# A nanobody against a formylmethanofuran dehydrogenase subunit E family protein

The target is an archaeal formylmethanofuran dehydrogenase subunit E family protein, possibly a single domain of it.

Target sequence: MIELPEDLQILKRFHGHLGPYVVVGYKMGKIGRQKINGKVSAIVRTGTRRPLSCIIDGIQFSSSCTLGKGNISIVDDGKACATFTGSGLIIDVMLRDEIKKLIDSTMSSDTEEKIALDLFHKDDDELFIVREIESTTSG

Starting nanobody, numbered sequentially along the chain: QVQLQESGGGLVQPGGSLRLSCAASGSISSLLSVGWYRQPPGKQREWVATILSSGDTLYADSVKGRFAISRDNAKNTVYLQMNDLKPEDTAVYYCNAISKYGESWGQGTQVTVSS

Folding the sequences together gives this model.
Amino acid sequence: MIELPEDLQILKRFHGHLGPYVVVGYKMGKIGRQKINGKVSAIVRTGTRRPLSCIIDGIQFSSSCTLGKGNISIVDDGKACATFTGSGLIIDVMLRDEIKKLIDSTMSSDTEEKIALDLFHKDDDELFIVREIESTTSG
Amino acid sequence: QVQLQESGGGLVQPGGSLRLSCAASGSISSLLSVGWYRQPPGKQREWVATILSSGDTLYADSVKGRFAISRDNAKNTVYLQMNDLKPEDTAVYYCNAISKYGESWGQGTQVTVSS
Repeated sequence: MIELPEDLQILKRFHGHLGPYVVVGYKMGKIGRQKINGKVSAIVRTGTRRPLSCIIDGIQFSSSCTLGKGNISIVDDGKACATFTGSGLIIDVMLRDEIKKLIDSTMSSDTEEKIALDLFHKDDDELFIVREIESTTSG
Repeated sequence: QVQLQESGGGLVQPGGSLRLSCAASGSISSLLSVGWYRQPPGKQREWVATILSSGDTLYADSVKGRFAISRDNAKNTVYLQMNDLKPEDTAVYYCNAISKYGESWGQGTQVTVSS
């Protein structure tokens, strides 16, 4: 008997269902939050069309970058990618193309939770390319 | 980098069965997923079935109840049991594996369902 992890139960209630892309967003937001101390802002490059846009809800949930606080913005690039900034750092988190192809090829109402759970239990380096850049300011 | 070799294709009458095999050059237990895709004549390649690293199996609607994907980690082989075959199942079937190093494809095996 397998129960959903507590965070995924809460995420499912927040988002309304538990699909692969909301979990992708959850993991992206955790990466950004873990690497940046202090205030964080996010740029999410998914656009607003489902299912890819479900990344936005996952990022809001895990990073606390939210529309209400004004520290998240959405760019209509159609890319499974987000940029987190703060404390002199720029963190790019990009879903690997082969993972995106797997999700897009296999996702349906019958499969979405199985895929979501599979992704949740994977290591970040199996799913993402993460690039960390120190922000340089010339005076 | 995993090398994949499909086998088991052939000519079969409607209602018949075939079992496809996908032999991997390395351990399949470390792969993120292994799946089957097919390309019908004159059409784009389409997804058929996937086995996830968890062991969970996923199927396209067109094959649910007729096809079964399974794996044998000791033999580094993934199987597609195809039952109740129909003419629309005619295609080249490709094995696909995803690892943290990228995506690998086999060369394909022809399945023809014809009366």

The structures here are computed, so every effect on binding is a prediction rather than a measurement.

## The binder loops around target K122

Trial 1 changes S to K at position 53, in the binder's CDR2, where the serine hydrogen-bonds to target D118 and K122. Against the parent sequence, the best design so far, the predicted advantage lies heavily with the parent. The variant has no reliably modeled binding pose. Lysine might pair with D118, but it also brings a positive charge toward K122, and that repulsion may be the trouble.

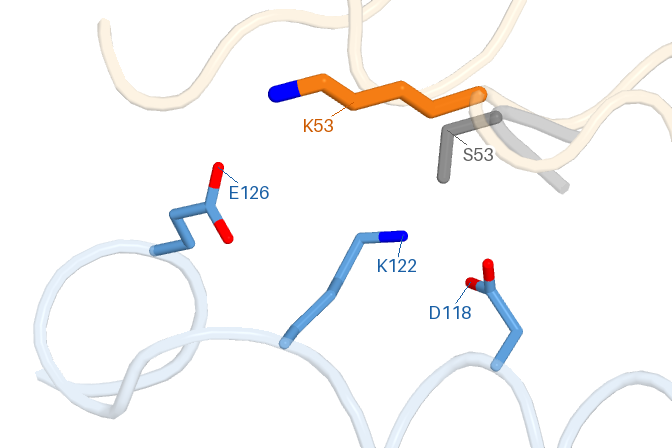
S to K at position 53 near target D118, K122 and E126, with the old side chain gray, the new one orange and target residues blue. Dashes in these pictures mark polar contacts in a single prediction; the text goes by what most predictions agree on, which may be fewer bonds.

Trial 2 changes L to D at position 32, a CDR1 residue that rests against target K122 and E126. In the model, the variant looks like neither a better nor a worse binder than the parent sequence. D32 still touches K122 and forms a salt bridge with it, but also sits near the like-charged E126. Attraction and repulsion probably cancel, and the leucine stays.

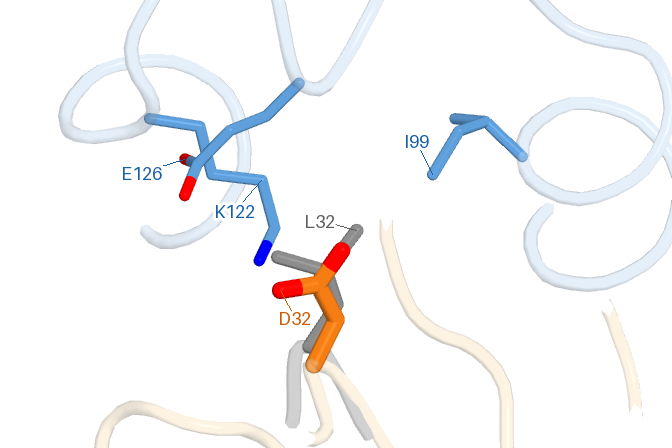
L to D at position 32, with target I99, K122 and E126.

## CDR2 and CDR3 along the target helices

Trial 3 changes L to V at position 58, where the CDR2 leucine lies against target T111, K114 and I115. The substitution likely disfavors complex formation, and strongly. The model cannot place this variant on the target with confidence. Valine is one carbon smaller and may be too short to cover the patch, so it is dropped.

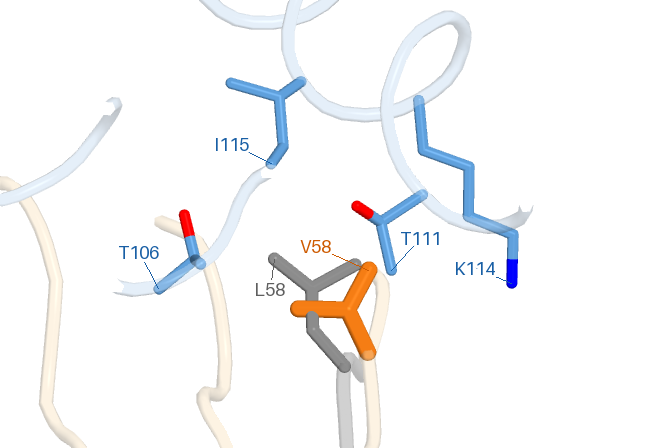
L to V at position 58, with target T106, T111, K114 and I115.

Trial 4 changes I to V at position 98, in CDR3. The isoleucine leans on target E98, which happens to share its number. The substitution likely makes the binder neither tighter nor looser than the parent sequence. Valine keeps the contact with E98, suggesting that the extra methyl group adds little here. The parent is unchanged.

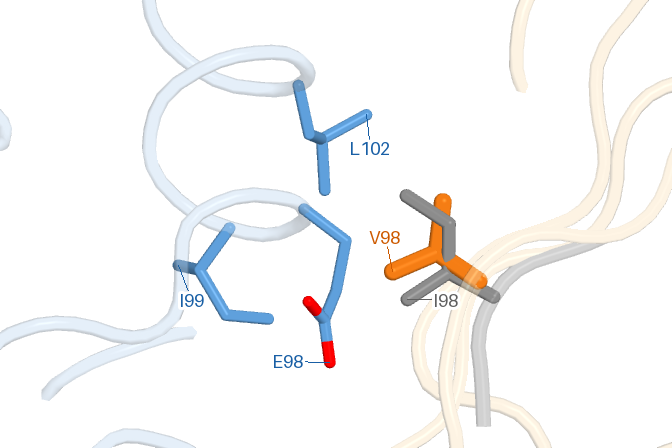
I to V at position 98, with target E98, I99 and L102.

Trial 5 changes S to R at position 53, again replacing the hydrogen-bond partner of target D118 and K122. The call for this substitution is that predicted binding is far down from the parent sequence. As with lysine, no dependable pose emerges. Both residues are long and positively charged, and both may be unwelcome beside K122. The serine remains.

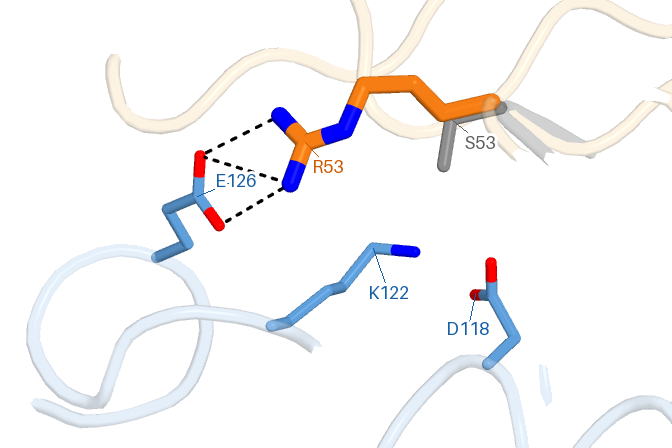
S to R at position 53, with target D118, K122 and E126.

Trial 6 changes T to S at position 57, a CDR2 residue that only grazes target K114. The predicted effect on binding, judged against the parent sequence, is an improvement. S57 makes equally slight contact, so its own interactions do not explain the gain. Nearby, however, the backbone of binder S54 gains a hydrogen bond to target D118. Removing threonine's methyl group may let the loop settle differently. S57 joins the parent sequence.

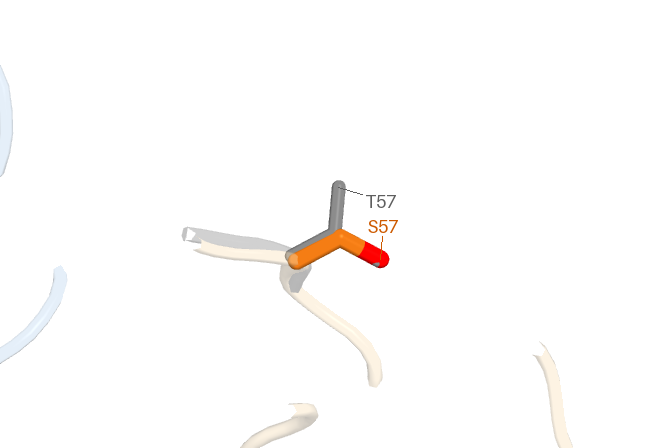
T to S at position 57.

Trial 7 changes L to I at position 58, where leucine contacts target T111, K114 and I115. Compared with the parent sequence, the variant has the predicted advantage. Isoleucine touches the same three residues, but the contacts around it shift. Binder L52 now packs against K114 while binder D56 ceases to, and the S53 backbone gains a hydrogen bond to target D118. Isoleucine is leucine's size but branches closer to the backbone, which may seat CDR2 more snugly. I58 is carried forward.

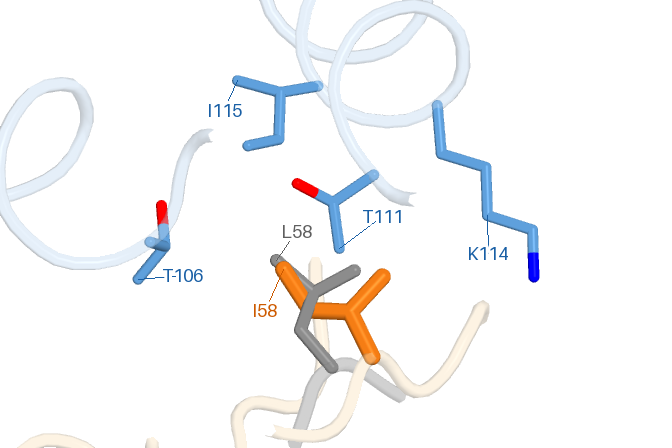
L to I at position 58, with target T106, T111, K114 and I115.

Trial 8 repeats I to V at position 98 in the updated parent sequence, where the isoleucine touches both E98 and L102 of the target. In the model, the variant looks about as good a binder as the parent. Valine keeps E98 and loses L102, while binder L32, Y37 and K100 gain packing against target I99, S105 and E126, respectively. These gains may offset the loss, or the L102 contact may matter little. I98 stays.

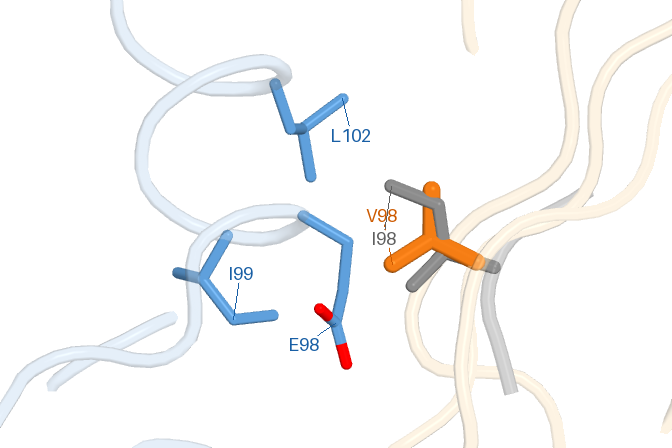
I to V at position 98, with target E98, I99 and L102.

Trial 9 changes D to E at position 56, in CDR2, where the aspartate just brushes target K114. The substitution likely leaves complex formation unaffected. The longer glutamate reaches K114, packing against it and forming a salt bridge. Salt bridges between flexible side chains often earn little, because both partners give up water and freedom of motion, and that may apply here. The parent keeps D56.

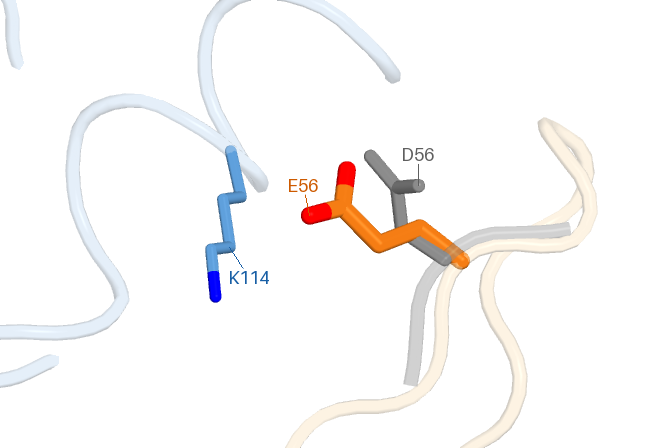
D to E at position 56, with target K114.

Trial 10 changes I to V at position 58, shortening the side chain that spans target T111, K114 and I115. This likely makes the binder much looser than the parent sequence. Valine still touches T111 and K114 but no longer reaches I115. It branches as isoleucine does, so branching alone is apparently not enough. Leucine and isoleucine both reach I115, which points to that hydrophobic contact as the important one. I58 is retained.

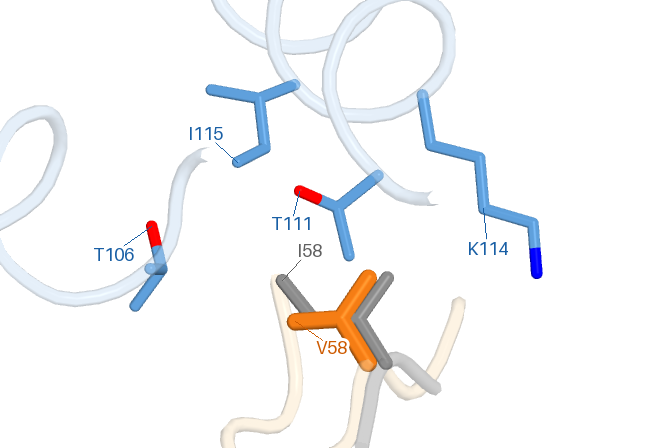
I to V at position 58, with target T106, T111, K114 and I115.

## The surface from target I99 to K122

Trial 11 changes S to F at position 33, where the small CDR1 serine touches target L102. The call here is that predicted binding is up on the parent sequence. The phenylalanine ring keeps L102 and extends to target I99 and K122. It probably covers nonpolar surface that serine cannot reach, perhaps including the hydrocarbon stem of the lysine. The gain comes despite the loss of the hydrogen bond from the binder's S54 backbone to target D118. F33 enters the parent sequence.

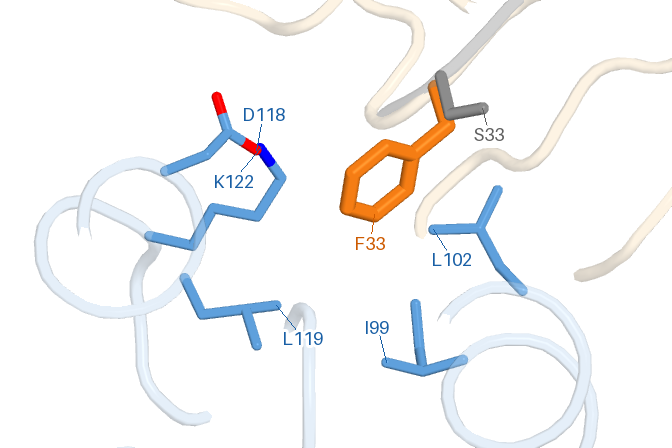
S to F at position 33, with target I99, L102, D118, L119 and K122.

Trial 12 changes S to Q at position 53. The serine now bonds to target D118 through its backbone and also hydrogen-bonds to K122. Judged against the parent sequence, the predicted effect on binding is neutral. Glutamine preserves both bonds. Since this longer, uncharged residue is tolerated, charge seems a better explanation than size for the lysine and arginine results, although those were tried in an earlier parent. S53 stays.

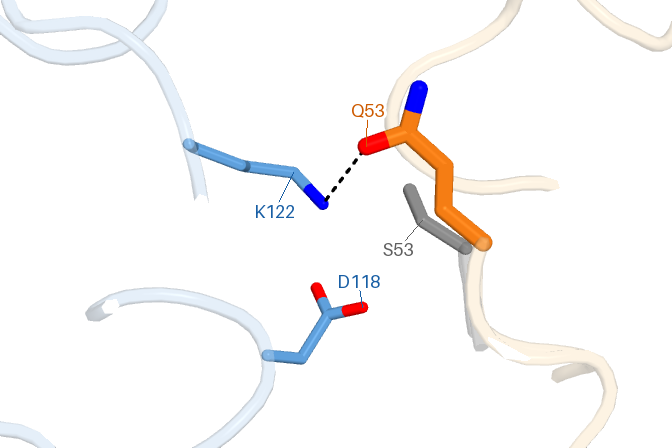
S to Q at position 53, with target D118 and K122.

## The edges of CDR3 and CDR1

Trial 13 changes S to Y at position 99, in CDR3, where the binder's backbone hydrogen-bonds to target R96. Variant versus parent sequence is a predicted tie. The bond survives, as one made by the backbone often can, and the ring adds no contact of its own. Binder I98 gains packing against target I99, and the binder's G102 backbone bonds to R96, without evident benefit. The serine is kept.

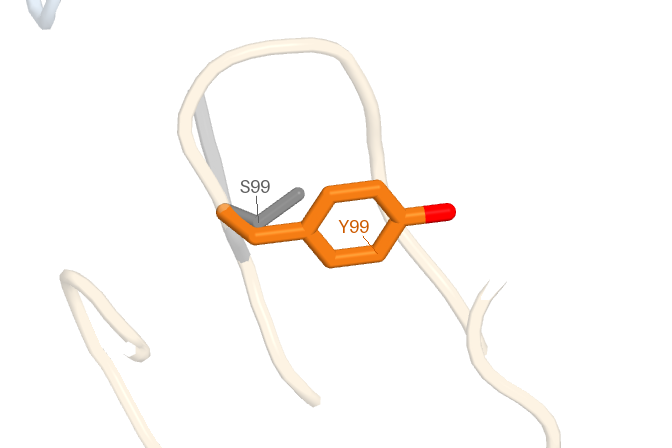
S to Y at position 99.

Trial 14 changes L to F at position 31, a CDR1 residue with no consistent contact with the target. The modeled variant looks no stronger or weaker a binder than the parent sequence. Phenylalanine finds no lasting contact either. An aromatic ring presumably helps only where it has target surface to cover, and L31 remains.

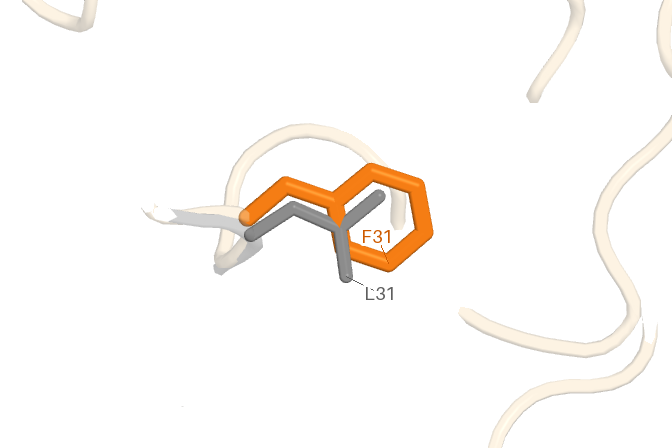
L to F at position 31.

Trial 15 changes Y to R at position 101, a CDR3 residue in glancing contact with target R96. The substitution likely neither favors nor disfavors complex formation. Arginine's contact is just as faint, probably too faint for the like charges to matter. Binder K100 gains packing against target E126, but the parent sequence stands.

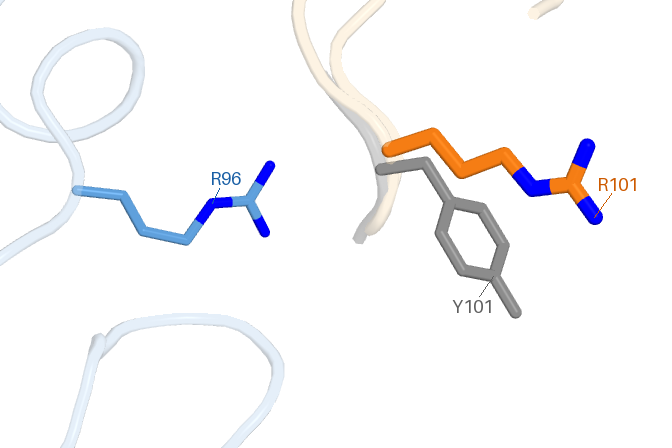
Y to R at position 101, with target R96.

## The whole interface

The best design carries S to F at position 33, T to S at position 57 and L to I at position 58. It is predicted to bind far better than the starting nanobody, and its interface is modeled with confidence.

Final sequence: QVQLQESGGGLVQPGGSLRLSCAASGSISSLLFVGWYRQPPGKQREWVATILSSGDSIYADSVKGRFAISRDNAKNTVYLQMNDLKPEDTAVYYCNAISKYGESWGQGTQVTVSS

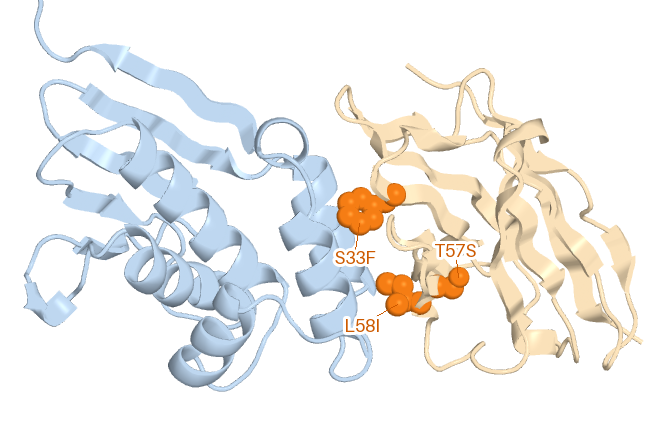
The final complex, with the target pale blue, the binder pale orange and the side chains that differ from the start as orange spheres.

The predictions favor good nonpolar coverage at two sites. Binder position 58 needs a side chain long enough to span target T111, K114 and I115, with isoleucine ahead of leucine and valine to be avoided. Position 33 benefits from a large hydrophobic ring over target I99, L102 and K122. At position 53, facing target D118 and K122, they favor an uncharged hydrogen-bonding residue such as serine or glutamine and argue strongly against lysine or arginine. Serine is preferred to threonine at position 57, probably for its effect on the loop.

Other contacts complete the modeled interface, though these side chains were never varied. Binder Y37 and W47 meet the target around S105 and T106, L52 lies against K114 and D118, and K64 and K100 form salt bridges with D110 and D125. The substitutions tried at binder positions 31, 32, 56, 98, 99 and 101 bring no predicted gain, even those that add a salt bridge. On this target, the predictions reward a well-fitted hydrophobic side chain more than an extra charge pair.